# Redesigning a minibinder for a bacterial thiamine-binding protein domain-containing protein

Target sequence: MVLLEFAMNPPDRGDGLSAYVARILDVIDRSGITYRLTPMGTILEGSFDEVMQVVGDCFRALEPDCERIGMNLKMDYRAGTASRLHSKVDAVQRHLGRKVQT

Starting binder: GAAEALKELLEALERVEKDGGRSEDDKREFMDAAFNLYDEDGDAAAYILGFFISYFMPELEDNKEELIEEFEEAAESGSEEAKEEFFEELFGN

In silico complex, binder last:
Amino acid sequence: MVLLEFAMNPPDRGDGLSAYVARILDVIDRSGITYRLTPMGTILEGSFDEVMQVVGDCFRALEPDCERIGMNLKMDYRAGTASRLHSKVDAVQRHLGRKVQT
Amino acid sequence: GAAEALKELLEALERVEKDGGRSEDDKREFMDAAFNLYDEDGDAAAYILGFFISYFMPELEDNKEELIEEFEEAAESGSEEAKEEFFEELFGN
Repeated sequence: MVLLEFAMNPPDRGDGLSAYVARILDVIDRSGITYRLTPMGTILEGSFDEVMQVVGDCFRALEPDCERIGMNLKMDYRAGTASRLHSKVDAVQRHLGRKVQT
Repeated sequence: GAAEALKELLEALERVEKDGGRSEDDKREFMDAAFNLYDEDGDAAAYILGFFISYFMPELEDNKEELIEEFEEAAESGSEEAKEEFFEELFGN
């Protein structure tokens, strides 16, 4: 499993920051990949090919309308299938000890 | 819900963009929309505010994490005074 933190720099020309953000969020959400938004960027969790596909799709969604695109990427790989990116909702449910499915 | 609040925040961001961040009313609408989105999806609100700070206030990049923590504290409090104090910190003196 890979954790990839990536950030796309805002467009230098100042046009369409709102559309820029909307397209990035749409690509990530529609990919079905496990992700978390942070103030510093986006964290993706998946195989190397899955995370790099999502990054590539974000780039391609912006490329037609951007003269320049900057990105910062930080990757951490560990062997195995164990998820390292946890949901706060899951933690609350476990603390309450509720059995939601019988 | 969250999708509607996100759309409103992105529309408010577009208005701030068009005026180059000069309109007080547009900045207040953006922050109101950000606090509204926080109530539905706090991670998304913080993400978009992070983009906003990096784009309009690159001189604050080193302080961005602290500013986001203050935004979240104001949002969690539910206090209009705390939200106003955050607005003045971000856009004011």

All structures here were generated by a model, and every effect on binding was predicted from them rather than measured.

## Glu65→Pro

Glu65, in the binder's fourth helix, rested against Met40 in a target loop. The grip of the Glu65→Pro variant on the target was predicted to loosen.

Proline still touched Met40, but the binder's Leu10 lost a backbone hydrogen bond to the target's Ser18. Proline cannot donate a helical hydrogen bond, so it may have disturbed the helix and shifted the binder. The starting design remained the incumbent.

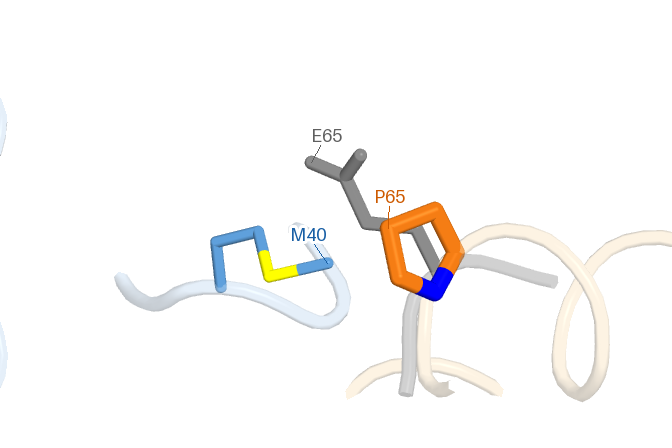
Glu65→Pro beside the target's Met40, with the old side chain in gray, the new one in orange and target residues in blue. Dashes in these pictures mark polar contacts in a single prediction; some don't hold up in repeat predictions, and the text doesn't count them.

## Tyr55→Phe

Tyr55, in the binder's third helix, lay against the target's Pro10, Gly14 and Leu17 and hydrogen-bonded to the Gly14 backbone. The model suggested that Tyr55→Phe might make the binder less potent than the incumbent at binding the target.

Phenylalanine kept Pro10 and Leu17 but let go of Gly14, and the bond from the binder's Leu10 to Ser18 disappeared. The missing hydroxyl had probably tethered the ring to the target loop. Tyrosine stayed.

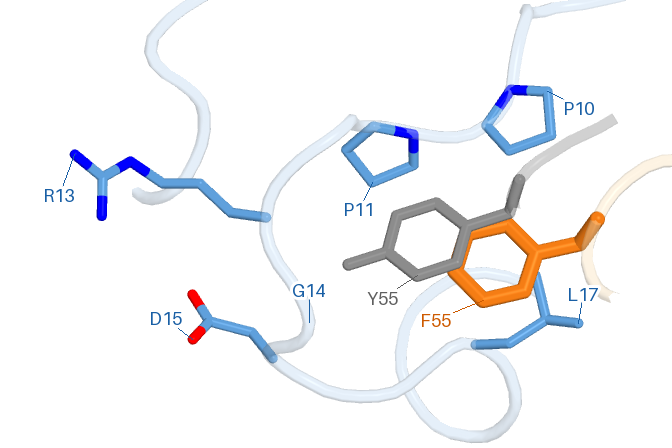
Tyr55→Phe with the target's Pro10, Arg13, Gly14 and Leu17.

## Ala46→Gly

Ala46, also in the binder's third helix, only grazed the target's Pro39. With Ala46→Gly, recognition of the target was expected to improve.

Glycine was just as marginal a neighbor, so the contacts do not explain the gain. Removing the methyl group may have let the helix settle closer. This variant became the incumbent.

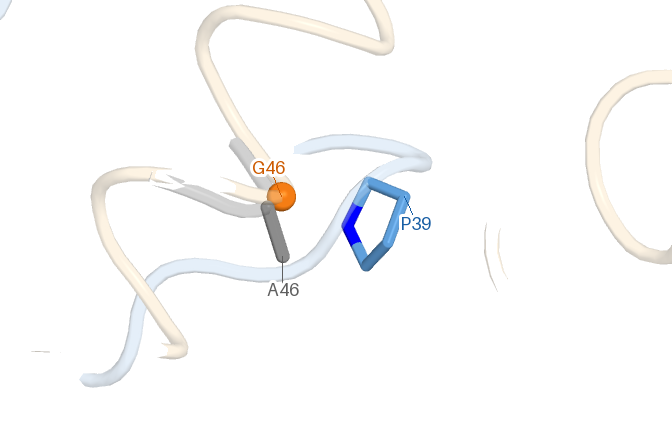
Ala46→Gly next to the target's Pro39.

## Tyr47→His

The binder's Tyr47 lay against Leu25 on a target helix and Leu37, Thr38 and Gly41 on its strands. Predicted engagement of the target by the Tyr47→His variant waned sharply.

Histidine hydrogen-bonded to the backbones of Thr38 and Gly41 but no longer reached Leu25, and several contacts elsewhere fell away. A smaller, more polar ring seemed a poor fit for this largely nonpolar patch, even with new hydrogen bonds. It was not kept.

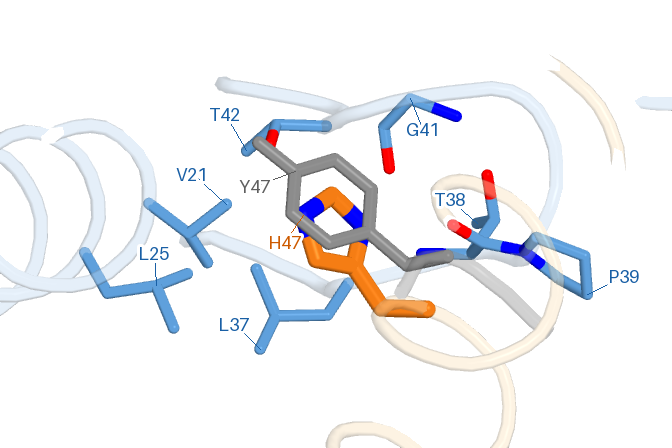
Tyr47→His among the target's Leu25, Leu37, Thr38 and Gly41.

## Tyr55→Phe on the Gly46 background

In the incumbent, the binder's Tyr55 touched the target's Pro10, Pro11, Arg13 and Leu17, with hydrogen bonds to Arg13 and the Gly14 backbone. With Tyr55→Phe, the modelled grip loosened greatly.

Only the Pro10 and Leu17 contacts survived at this position, and the binder's Glu17 lost its bond to the target's Gly16. Tyrosine now had more of the loop to lose, which may explain the steeper penalty. It was retained.

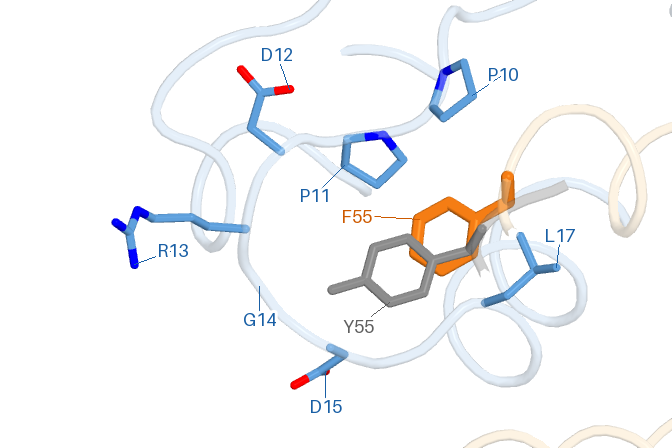
Tyr55→Phe beside the target's Pro10, Pro11, Arg13, Gly14 and Leu17.

## Glu76→Ala

Glu76, in the binder's fourth helix, had no lasting contact with the target. By prediction, Glu76→Ala left the binder about as potent as the incumbent.

Alanine made no steady contact either, so the lost charge probably lay too far away to matter. The incumbent stood.

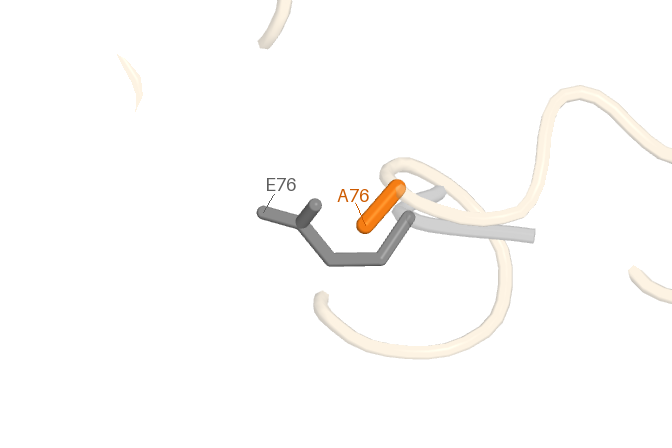
Glu76→Ala, with no target residue close enough to be drawn.

## Ile68→Ala

Ile68, in the same binder helix, pressed against the target's Pro39. If Ile68→Ala were made, the model indicated, recognition would improve.

Alanine still reached Pro39, while the binder's Glu65 eased away from Met40. A methyl group apparently sufficed here, and the branched isoleucine may have crowded the loop. The new incumbent carried both Gly46 and Ala68.

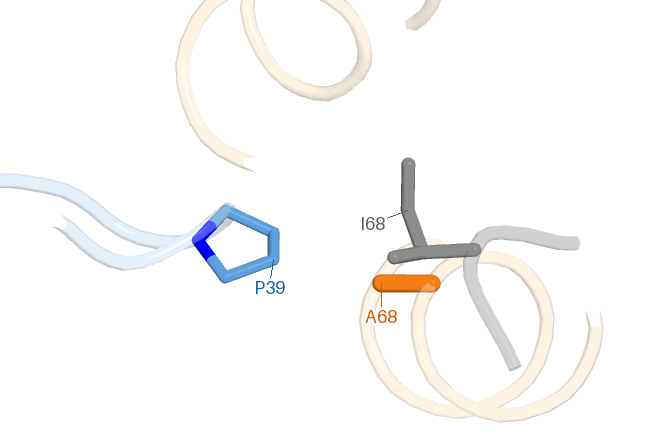
Ile68→Ala against the target's Pro39.

## Glu65→Val

The binder's Glu65 now only brushed the target's Met40. Computed engagement by the Glu65→Val variant waned.

Valine made firmer contact with Met40, but the binder's Phe51 lost the target's Met8 and Pro10, and its Glu17 stopped resting on Gly16. Valine, like proline, suits helices less well than glutamate, so both may have unsettled this segment. Glutamate stayed.

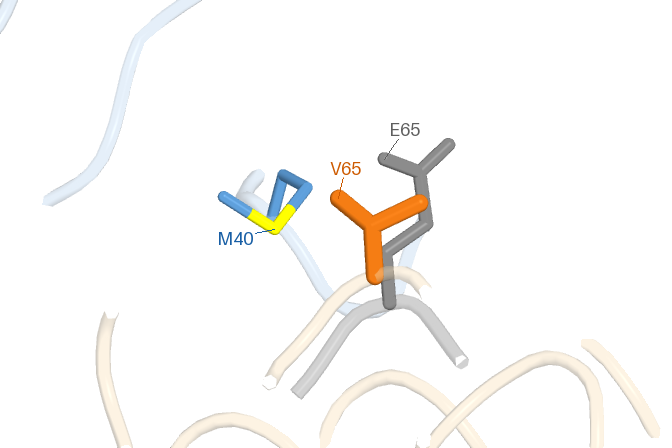
Glu65→Val beside the target's Met40.

## Tyr47→Phe

By now the binder's Tyr47 touched the target's Val21 as well as Leu25, Leu37, Thr38 and Gly41. The predicted grip of the Tyr47→Phe variant was much looser.

Phenylalanine lost Val21, while the binder's Phe51 and Tyr55 lost Met8 and Pro11, respectively. Tyrosine had shown no steady hydrogen bond here, so the size of the drop is hard to explain. Together with histidine, the result suggested that the site needs tyrosine's full length. The incumbent was unchanged.

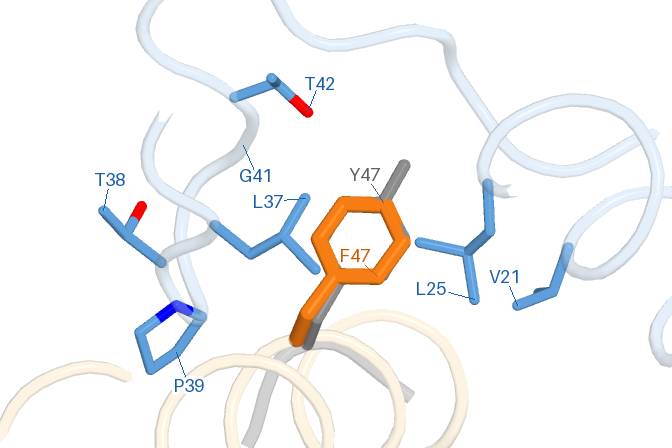
Tyr47→Phe with the target's Val21, Leu25, Leu37, Thr38 and Gly41.

## Ser54→Pro

Ser54, in the binder's third helix, sat against the target's Pro10. The model suggested that Ser54→Pro might leave binding potency about equal to the incumbent's.

Proline kept that contact. The binder's Tyr47 traded packing on Thr38 for a hydrogen bond to Thr42, and its Leu6 and Phe51 picked up Leu25 and Ile24, respectively. These gains may have offset some helix strain, but serine was retained.

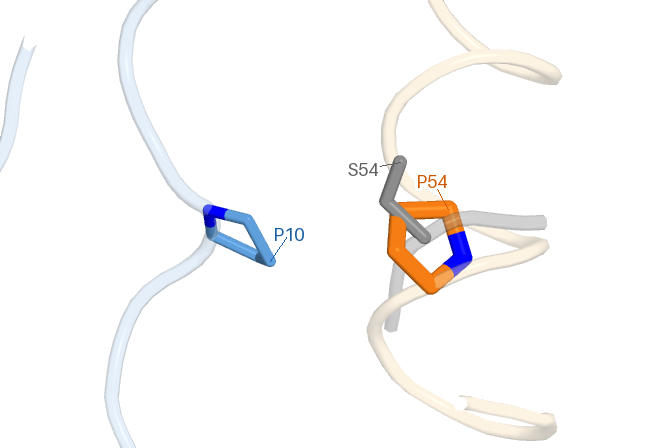
Ser54→Pro against the target's Pro10.

## Glu89→Lys

Glu89, in the binder's fifth helix, lay outside the interface. With Glu89→Lys, recognition was expected to continue essentially unaltered.

Lysine also stayed clear of the target, which probably made the charge reversal harmless. The binder's Tyr55 gained a backbone hydrogen bond to Arg13 without evident benefit. The replacement was not adopted.

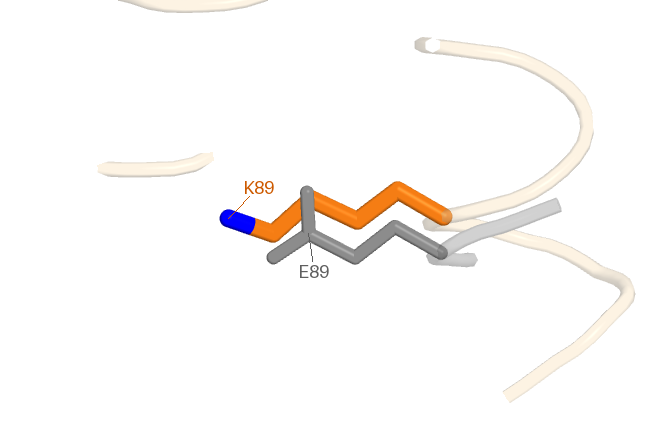
Glu89→Lys, with no target residue near enough to show.

## Ala34→Ser

Ala34, in the binder's second helix, made no steady contact with the target. Modelled engagement by the Ala34→Ser variant persisted largely unchanged.

The added hydroxyl found no target partner, consistent with a position away from the binding face. Alanine remained.

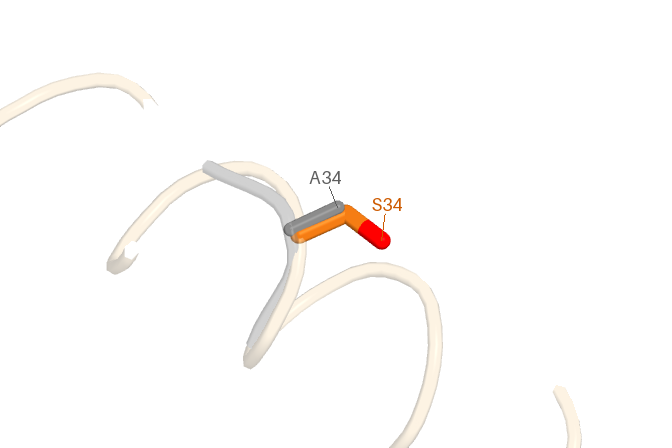
Ala34→Ser, with no target residue within drawing range.

## Ala68→Leu

The binder's Ala68 rested on the target's Pro39. The grip of the Ala68→Leu variant was predicted to loosen dramatically.

Leucine touched the same proline, and no other contacts changed. Since alanine had also outdone isoleucine, the likely problem was bulk: a large side chain here may prop the binder away from the target. Ala68 was kept.

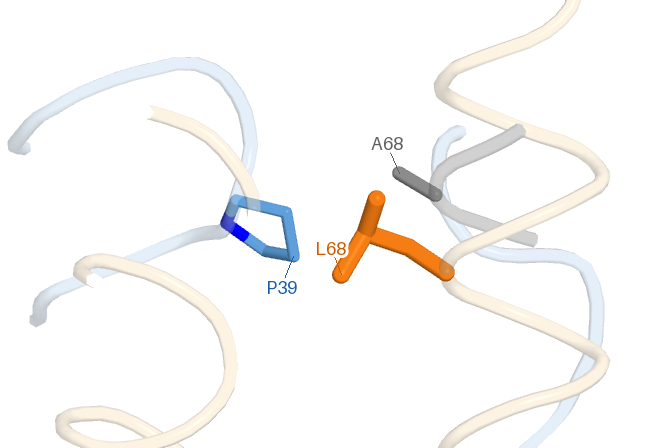
Ala68→Leu against the target's Pro39.

## Glu11→Asp

Glu11, in the binder's first helix, skimmed the target's Ser18. In the model, Glu11→Asp left the binder roughly as potent as the incumbent.

Aspartate kept the charge and the glancing contact, so little was apparently at stake. The backbone bond from the binder's Tyr55 to Arg13 appeared again, but the incumbent held.

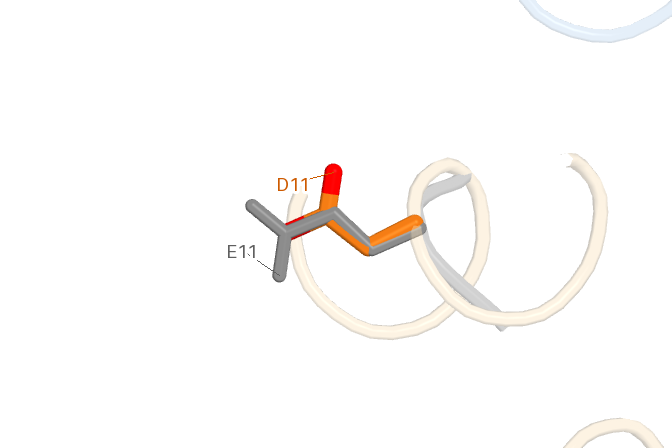
Glu11→Asp, with no target residue close enough to appear.

## Gly50→Leu

Gly50, a helical turn beyond the binder's Gly46, just grazed the target's Pro39. Should Gly50→Leu be made, the prediction ran, recognition would deteriorate severely.

Leucine pressed onto Pro39, but the binder's Phe51 lost Met8, its Tyr55 slipped off Arg13, and its Glu17 lost the bond to Gly16. The larger side chain probably acted as a wedge, making a local contact at the expense of the wider fit. Glycine stayed.

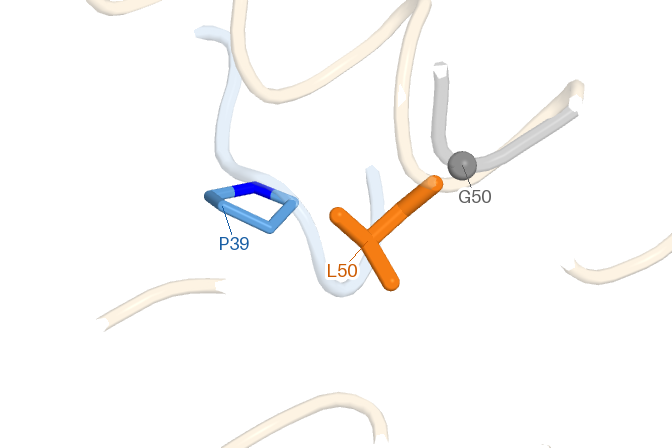
Gly50→Leu next to the target's Pro39.

## Leu13→Asn

Leu13, in the binder's first helix, nestled against the target's Leu17 and Ser18. Predicted engagement by the Leu13→Asn variant fell steeply.

Asparagine still touched Leu17 and hydrogen-bonded to Ser18, but the binder's Glu17 no longer lay against Leu17, and its Phe51 lost Met8 and Tyr20. A polar amide likely weakened the hydrophobic cluster around the target's leucine. Leu13 was retained.

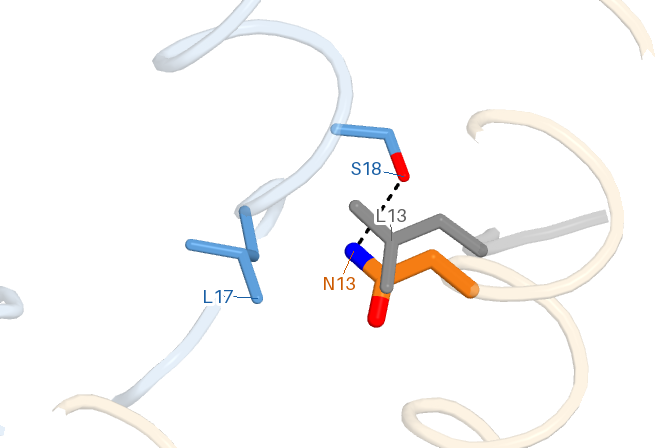
Leu13→Asn with the target's Leu17 and Ser18.

## Glu17→Thr

The binder's Glu17 lay against the target's Gly16 and Leu17 and hydrogen-bonded to both backbones. The computed grip of the Glu17→Thr variant loosened.

Threonine touched only Leu17 and formed neither bond, and a new bond from the binder's Glu14 to Ser18 did not make up for it. Glutamate had probably capped the exposed backbone amides at the start of the target helix, a job for which threonine is too short. The incumbent was kept.

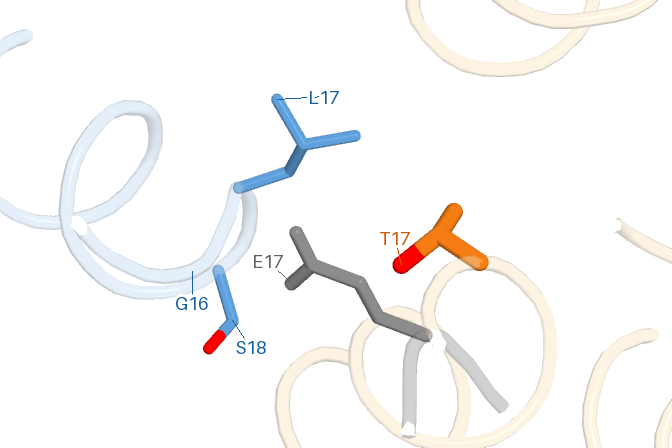
Glu17→Thr beside the target's Gly16, Leu17 and Ser18.

## Asp43→Asn

Asp43, in the binder's third helix, touched the target's Arg36 and Leu37 and formed a salt bridge with the arginine. Asp43→Asn was predicted to leave binding potency about where it was.

Neutral asparagine kept only Leu37. The salt bridge apparently contributed little, as often happens when water competes for exposed charges. Aspartate remained.

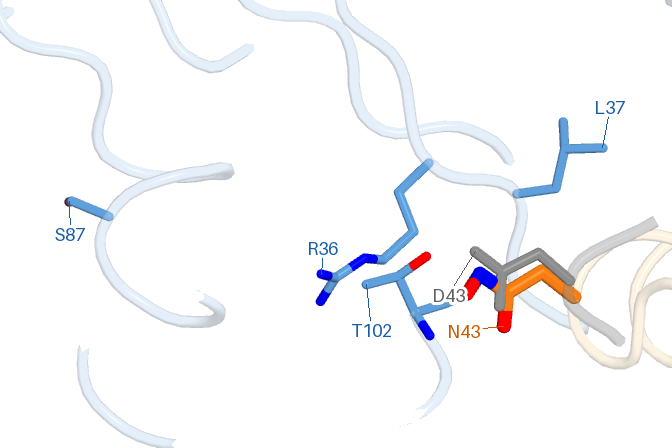
Asp43→Asn near the target's Arg36 and Leu37.

## The resulting design

The best design carried Ala46→Gly and Ile68→Ala. It was predicted to bind far better than the starting design, and its modelled interface was confident.

Final binder: GAAEALKELLEALERVEKDGGRSEDDKREFMDAAFNLYDEDGDAAGYILGFFISYFMPELEDNKEELAEEFEEAAESGSEEAKEEFFEELFGN

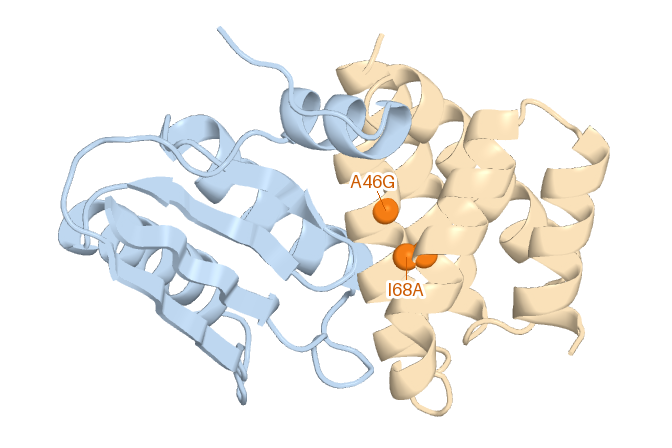
The whole final complex, with the target in pale blue, the binder in pale orange and the side chains that differ from the start as orange spheres.

## What this target wants

The predictions favored an aromatic core on the binder's third helix. Tyr47 spanned the target's Val21, Leu25 and nearby strands, while Tyr55 covered Pro10, Pro11, Arg13 and Leu17. Phenylalanine was an inadequate substitute at either position. Phe51 was never replaced, but its contact with the target's Met8 vanished in several variants predicted to bind more weakly.

On the first helix, the model preferred hydrophobic Leu13 against the target's Leu17, and a long hydrogen-bond acceptor, Glu17, reaching the Gly16 and Leu17 backbone. The binder's Leu10, also untested, contacted Ser18 and Val21.

Around the target's Pro39, the predictions favored small side chains: glycine at binder positions 46 and 50, and alanine at 68. They argued against bulk there, against proline or valine at 65, and against trading nonpolar packing for hydrogen bonds at 13 or 47. The replacements tried at binder positions 11, 34, 43, 54, 76 and 89 made little predicted difference.